# Mutating an antibody Fv against a DUF4102 domain-containing protein

Target, a DUF4102 domain-containing protein from Gammaproteobacteria: MSYSQMPLTDAKIKGLRPASTLFRVLDEKGLCIEVPPSGALRWRMRYRFGQREQMLSLGTYPEVSLKQARAQGVARERRAG

Starting Fv, heavy and light variable domains: VH: EVQLVESGGGLIQPGGSLRLSCAASGLDISLHRFSWVRQAPGKGLEWVSVIEFLDKTNYADSVKGRFTISRDNSKNTLYLQMNSLRAEDTAVYYCARIYNNPWSWGQGTLVTVSS VL: DIQMTQSPSSLSASVGDRVTITCQASQDISDWLNWYQQKPGKAPKLLIYDATSLGTGVPSRFSGSGSGTDFTFTISSLQPEDIATYYCQQLYAFPYTFGQGTRLEIK

Here is the predicted structure of the unmutated complex.
Amino acid sequence: MSYSQMPLTDAKIKGLRPASTLFRVLDEKGLCIEVPPSGALRWRMRYRFGQREQMLSLGTYPEVSLKQARAQGVARERRAG
Amino acid sequence: EVQLVESGGGLIQPGGSLRLSCAASGLDISLHRFSWVRQAPGKGLEWVSVIEFLDKTNYADSVKGRFTISRDNSKNTLYLQMNSLRAEDTAVYYCARIYNNPWSWGQGTLVTVSS
Amino acid sequence: DIQMTQSPSSLSASVGDRVTITCQASQDISDWLNWYQQKPGKAPKLLIYDATSLGTGVPSRFSGSGSGTDFTFTISSLQPEDIATYYCQQLYAFPYTFGQGTRLEIK
């Protein structure tokens, strides 16, 4: 039985612990938060442009809030779609 | 407009202590991350310390145990407490916002550690 | 610690020249790299963030490229006001190390 992927919350983001290498934690609709070993948190957005997938930087958390990152992601997804 | 203004630099003997201040305006420091960066005369930039939005801190090895970064949100001011100062700590000290818009650096404050 | 090695340490170029400065990280830092300009007696100024993104208000003659370990900073047409020392900095892992700097002079 697979669990549904759960969207991010501020509580989950604040509790993320860095690892020895960079990793990403998914939100929804291609948005994720990127965690380097330093623990600086950066929003990334996957979207499709033509036949290529791209990964955009949307700024850092909390300077760019979860709500703002989602709003930027939706706008970019609609434009690409 | 975001402004960062450092103060508290000066001449101090080895083994002494100083506290640097960085007064911020145009943003709420409690919601952001800030670093201290120093530059010895005629030398390059060296990262010293960071304070994160949840008050987690980190330090360069050369200053760990001697320097403490902190902030007072009610005064919108960052601090760097420098203890057990050494000649190699002589530098201009900048407070800086290096992670996101708007990027900002203060004008710097000179610390000279000399007998 | 991640070492950041800039090349060259200094260079001279003429107004209008294309100038290239490189920065090499001792390990993969993805694109967690900033470029700064520092003019004599002044605080550093951000030019490029996240390896390739132009800072607000920064002239378009400045650009950055690269990911992983090898990064390039370019001035497409050098101007007299570009006399400065340029630094890269990684923000991938503590400590947030800088390159040693590149001093740029105009012939």

The site spanned strands and loops of the target. Its strand residues Glu34, Arg42, Arg44 and Ser57 faced the light chain, as did loop residues Leu22 and Pro36 to Ser38. The heavy chain met the target's Tyr61 to Glu63 loop and Lys14. Numbering runs sequentially along each chain, without an antibody numbering scheme.

All structures and binding effects here were computed, so however plausible, they remain unmeasured predictions.

## Heavy leucine 54 to tyrosine, light tyrosine 96 to lysine

The Tyr54/Lys96 candidate was predicted to bind more weakly than the running best, the starting Fv, and was dropped. Heavy Tyr54 lay against target Lys14 as leucine had, and heavy Phe53 gained contact with target Glu63. Light Lys96, however, only grazed target Ser38, where the tyrosine ring had packed. That loss may explain the result, although the mutations were not separated.

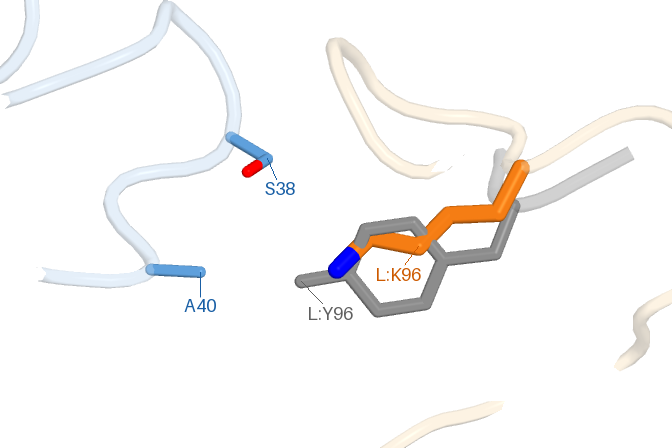
Light tyrosine 96 to lysine near target Ser38 and Ala40, with the old side chain gray, the new one orange and target residues blue. The close-ups each come from a single predicted structure, whose polar contacts are dashed; the description keeps to bonds found in a majority of the models.

## Light tryptophan 32 to leucine, light aspartate 50 to arginine

The Leu32/Arg50 pair seemed to hurt predicted binding badly, leaving no reliable pose. Light Trp32 had hydrogen-bonded to target Glu34 and covered Pro36, Ala40 and Arg42. Light Asp50 had formed a salt bridge with target Arg42 and a hydrogen bond with Ser57. Leucine cannot make that side-chain bond to Glu34, and arginine would probably repel Arg42, so either could have been responsible.

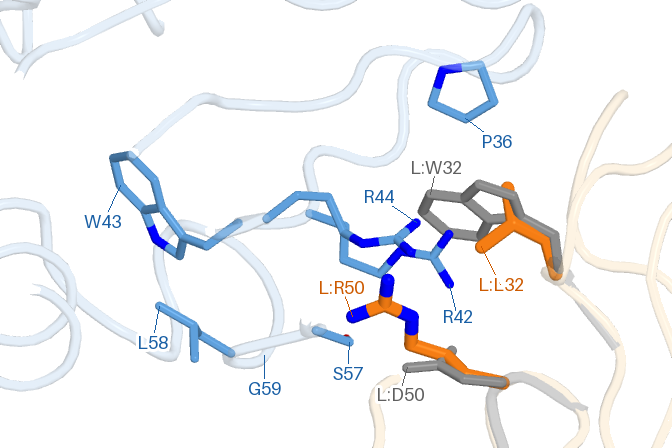
Light tryptophan 32 to leucine and aspartate 50 to arginine, overlaid on the earlier pose near target Pro36, Arg42, Arg44 and Ser57.

## Light alanine 93 to tyrosine, light tyrosine 96 to asparagine

Applied to this binder, Tyr93 and Asn96 were predicted to be highly detrimental, and the complex could not be modelled with confidence. Light Ala93 had sat just at the edge of target Pro37 and Ser38, while light Tyr96 had packed against Ser38. A new ring might have crowded that loop, or the short asparagine might have left it unsupported.

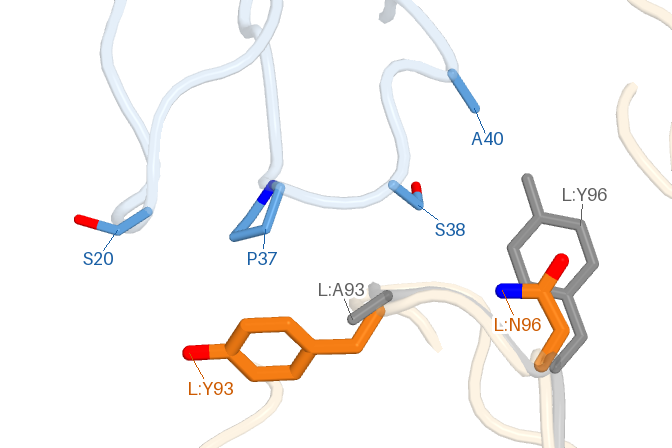
Light alanine 93 to tyrosine and tyrosine 96 to asparagine near target Pro37, Ser38 and Ala40.

## Light tryptophan 32 to tyrosine

For the Tyr32 candidate, expected binding was stronger, and it became the running best. Like tryptophan, light Tyr32 hydrogen-bonded to target Glu34 and rested on Pro36 and Arg42. It gave up target Ala40 but added packing against Leu22 and Glu34. The smaller ring, tipped with a hydroxyl, apparently fitted this partly polar surface better.

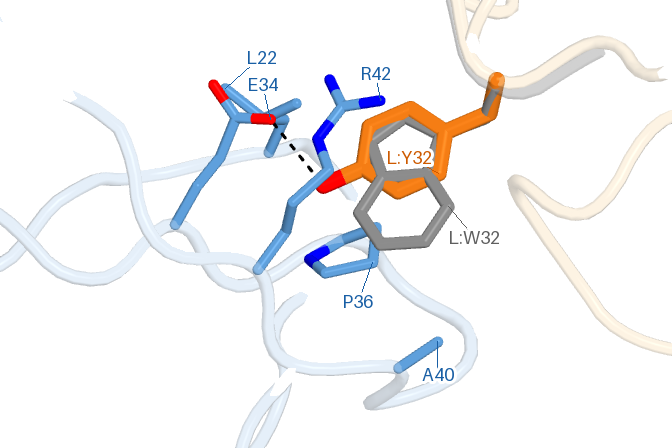
Light tryptophan 32 to tyrosine among target Leu22, Glu34, Pro36, Ala40 and Arg42.

## Heavy asparagine 101 to aspartate, light phenylalanine 94 to leucine

The Asp101/Leu94 candidate was predicted to bind on par with the running best, and was not kept. Heavy position 101 made no lasting target contact in either form. Light Leu94 only brushed target Ser38, against which phenylalanine had packed. Backbone hydrogen bonds between heavy Arg33 and target Glu63, and between light Leu91 and target Ser38, also disappeared, with little apparent cost.

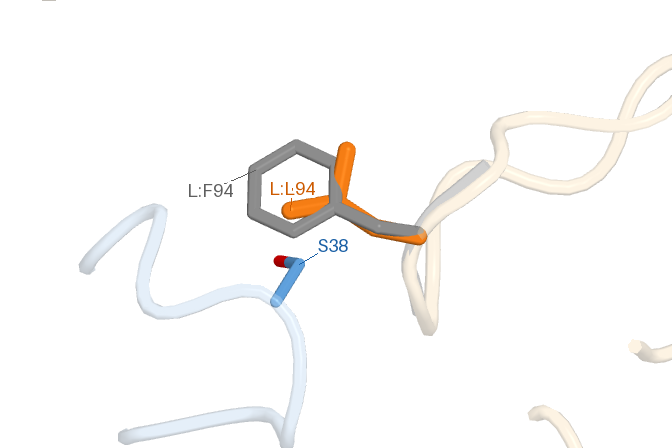
Light phenylalanine 94 to leucine beside target Ser38.

## Heavy phenylalanine 53 to glutamine, heavy leucine 54 to glutamate

The Gln53/Glu54 pair seemed not to matter for predicted binding and was set aside. Heavy Phe53 had touched target Lys14, Tyr61 and Pro62, but glutamine kept only Pro62. Heavy Glu54 scarcely reached target Lys14 despite their opposite charges, and light Tyr92 lost some contact with target Pro36 and Ser38. A new salt bridge from heavy Arg97 to target Glu63 may have compensated.

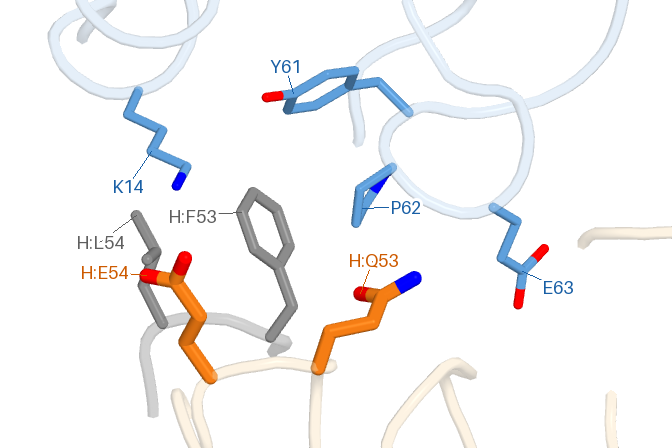
Heavy phenylalanine 53 to glutamine and leucine 54 to glutamate near target Lys14, Tyr61, Pro62 and Glu63.

## Heavy leucine 31 to asparagine

Heavy Asn31 was predicted to be neutral for binding and was not retained. Both side chains merely skimmed target Pro62 and Glu63, which suggested a peripheral position. Heavy His32 and Arg33 lost some contact with target Glu63, and light Tyr96 lost a hydrogen bond to target Ser38, without changing the outcome.

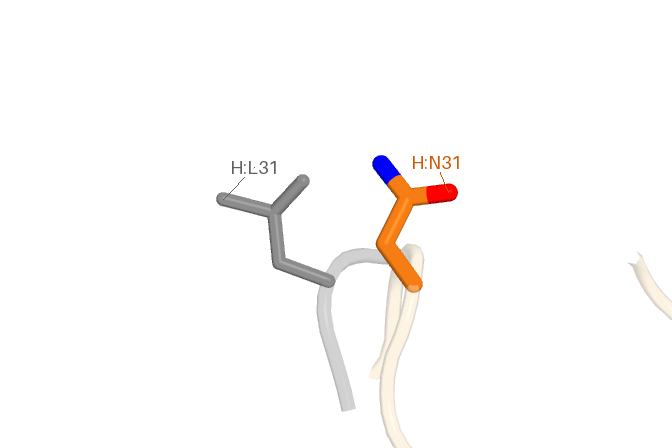
Heavy leucine 31 to asparagine, with no target residue close enough to draw.

## Heavy leucine 31 to asparagine, light glycine 55 to glutamine

With Asn31 and Gln55 together, expected binding matched that of the running best, which stayed in place. Heavy Asn31 grazed only target Pro62, and light position 55 had no stable target contact as glycine or glutamine.

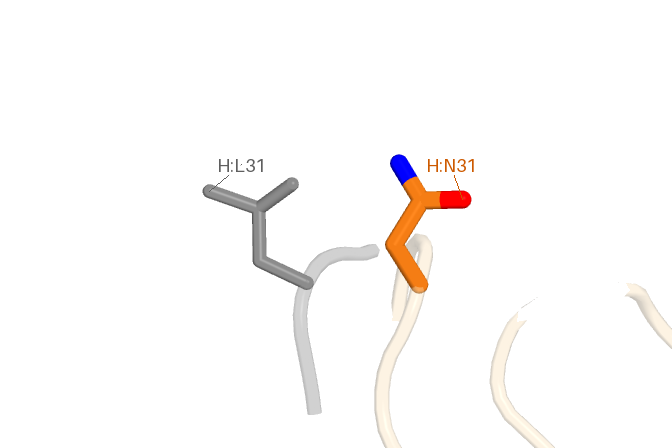
Heavy leucine 31 to asparagine, with no target residue within drawing range.

## Light aspartate 31 to proline

The Pro31 candidate was predicted to bind far more weakly than the running best, and it yielded no trustworthy pose. Light Asp31 had formed salt bridges with target Arg42 and Arg44, despite lying near the like-charged Glu34. Proline removed the charge and also restricts the backbone, so lost bridges, a distorted CDR-L1 loop or both could have been the cause.

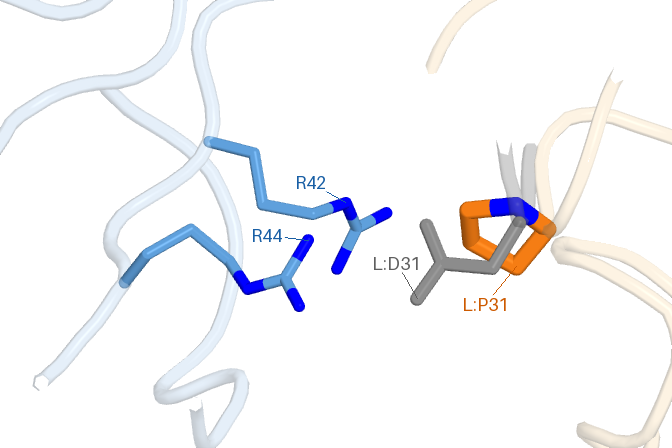
Light aspartate 31 to proline beside target Arg42 and Arg44.

## Light tyrosine 32 to phenylalanine

Light Phe32 seemed to hurt predicted binding severely, with no dependable placement on the target. Phenylalanine kept the ring that had packed against target Leu22, Pro36 and Arg42, but lacked the hydroxyl that bonded to Glu34. Tryptophan and tyrosine could both donate that bond, whereas phenylalanine and the earlier leucine could not. This pointed to a need for a donor as well as a ring.

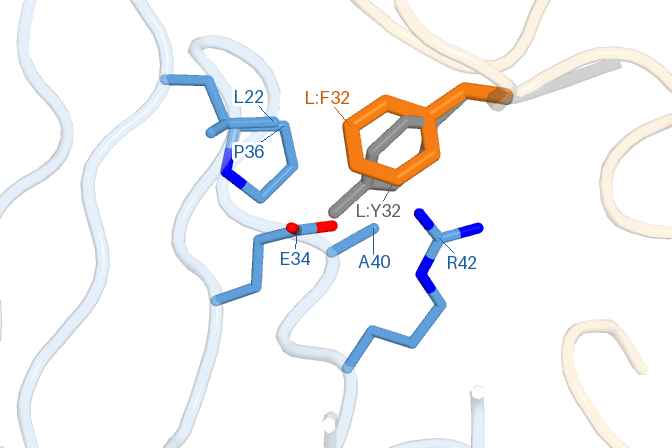
Light tyrosine 32 to phenylalanine, overlaid on the earlier pose among target Leu22, Glu34, Pro36, Ala40 and Arg42.

## Heavy asparagine 101 to aspartate

On its own, heavy Asp101 was predicted to be neutral for binding and was not carried forward. Neither side chain engaged the target consistently, so the added charge apparently had no partner there.

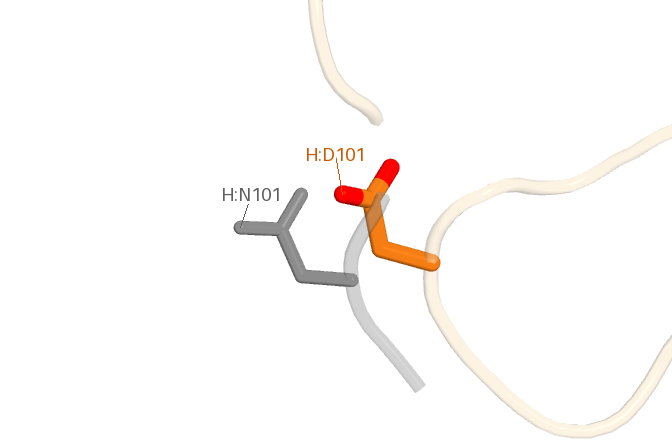
Heavy asparagine 101 to aspartate, with no target residue near enough to show.

## Heavy leucine 54 to glutamate, light glycine 55 to glutamine

For the Glu54/Gln55 candidate, expected binding was stronger, making it the new running best. Heavy Glu54 gave up leucine's packing against target Lys14, and neither new residue held a steady target contact. Heavy Phe53 shifted from target Tyr61 to Glu63 and heavy Tyr99 gained target Ala40, while heavy His32 and Arg33 lost some contact with Glu63. These shifts did not clearly explain the gain. Each mutation had earlier appeared in a neutral pair, so neither could be credited alone.

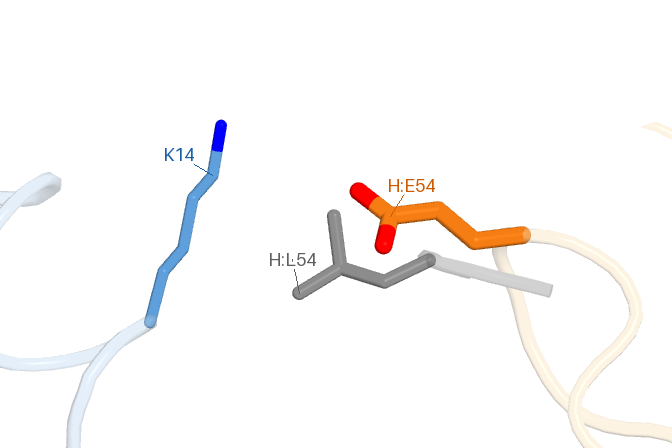
Heavy leucine 54 to glutamate near target Lys14.

## Heavy leucine 31 to asparagine, heavy asparagine 101 to aspartate

The Asn31/Asp101 candidate showed weaker predicted binding than the running best, and was dropped. Heavy Asn31 made slight contact with target Glu63, heavy Asp101 still had no steady partner, and light Tyr92 gained a backbone hydrogen bond to target Ser38. The contacts did not account for the decline. Both mutations had been neutral singly on the previous running best.

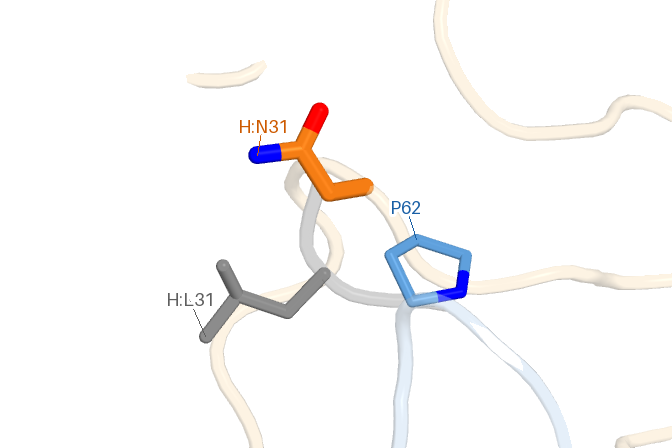
Heavy leucine 31 to asparagine near target Pro62.

## Light aspartate 50 to glutamine, light tyrosine 92 to tryptophan

The Gln50/Trp92 pair seemed very harmful to predicted binding, and no convincing pose emerged. Neutral glutamine could not replace the salt bridge from light Asp50 to target Arg42. Light Tyr92 had packed against target Leu22 and Pro37 and hydrogen-bonded to the Leu22 backbone, a fit that bulkier tryptophan might have spoiled. Their separate effects remained unknown.

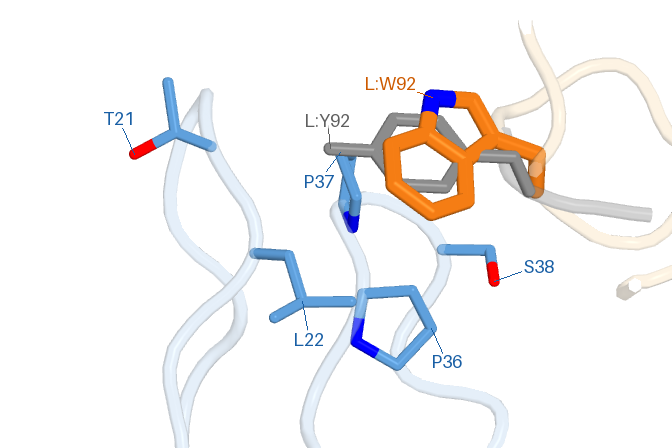
Light tyrosine 92 to tryptophan near target Thr21, Leu22, Pro36, Pro37 and Ser38.

## Light tyrosine 92 to threonine

Light Thr92 was predicted to be detrimental to binding and was not kept. Backbone hydrogen bonding to target Ser38 survived, but the packing against Leu22 and Pro37 and the bond to the Leu22 backbone vanished. Threonine was probably too short to span that gap.

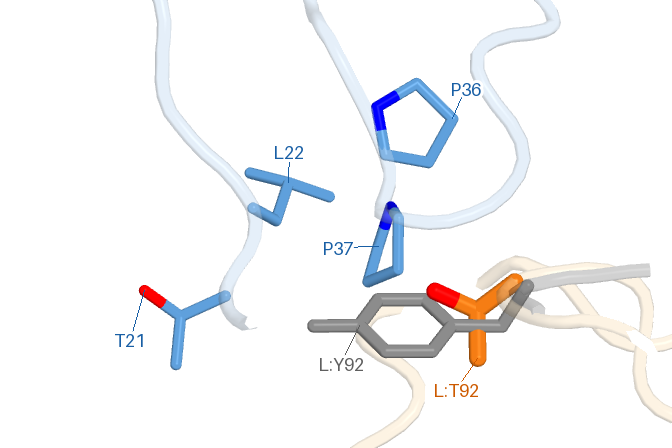
Light tyrosine 92 to threonine near target Thr21, Leu22, Pro36 and Pro37.

## The resulting design and what the predictions favored

The best design overall carried light tryptophan 32 to tyrosine, heavy leucine 54 to glutamate and light glycine 55 to glutamine. It was predicted to bind far better than the starting Fv, with a confidently modelled interface.

Final Fv: VH: EVQLVESGGGLIQPGGSLRLSCAASGLDISLHRFSWVRQAPGKGLEWVSVIEFEDKTNYADSVKGRFTISRDNSKNTLYLQMNSLRAEDTAVYYCARIYNNPWSWGQGTLVTVSS VL: DIQMTQSPSSLSASVGDRVTITCQASQDISDYLNWYQQKPGKAPKLLIYDATSLQTGVPSRFSGSGSGTDFTFTISSLQPEDIATYYCQQLYAFPYTFGQGTRLEIK

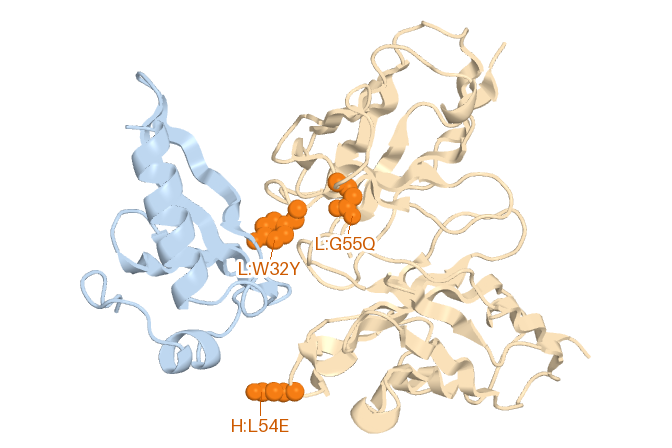
The final complex, with the target pale blue, the binder pale orange and side chains that differ from the start as orange spheres.

On the heavy chain, Arg33 bonded to target Glu63 and the Tyr61 backbone, supported by packing from Phe53, Tyr99 and Asn100. Heavy positions 31, 54 and 101 and light position 55 were peripheral, though combinations there shifted predicted binding in both directions.

The clearest preferences lay on the light chain. The predictions favored an aromatic hydrogen-bond donor at position 32 facing target Glu34, with tyrosine ahead of tryptophan. They also favored aspartates at 31 and 50 facing the target's arginines, tyrosine at 92 reaching target Leu22 and Pro37, and tyrosine at 96 against target Ser38. The evidence for 50 and 96 came only from paired mutations. The predictions argued against removing the donor at 32, putting proline at 31 or shortening 92 and, less certainly, against losing the negative charge at 50, adding bulk at 92 or 93, or removing the ring at 96.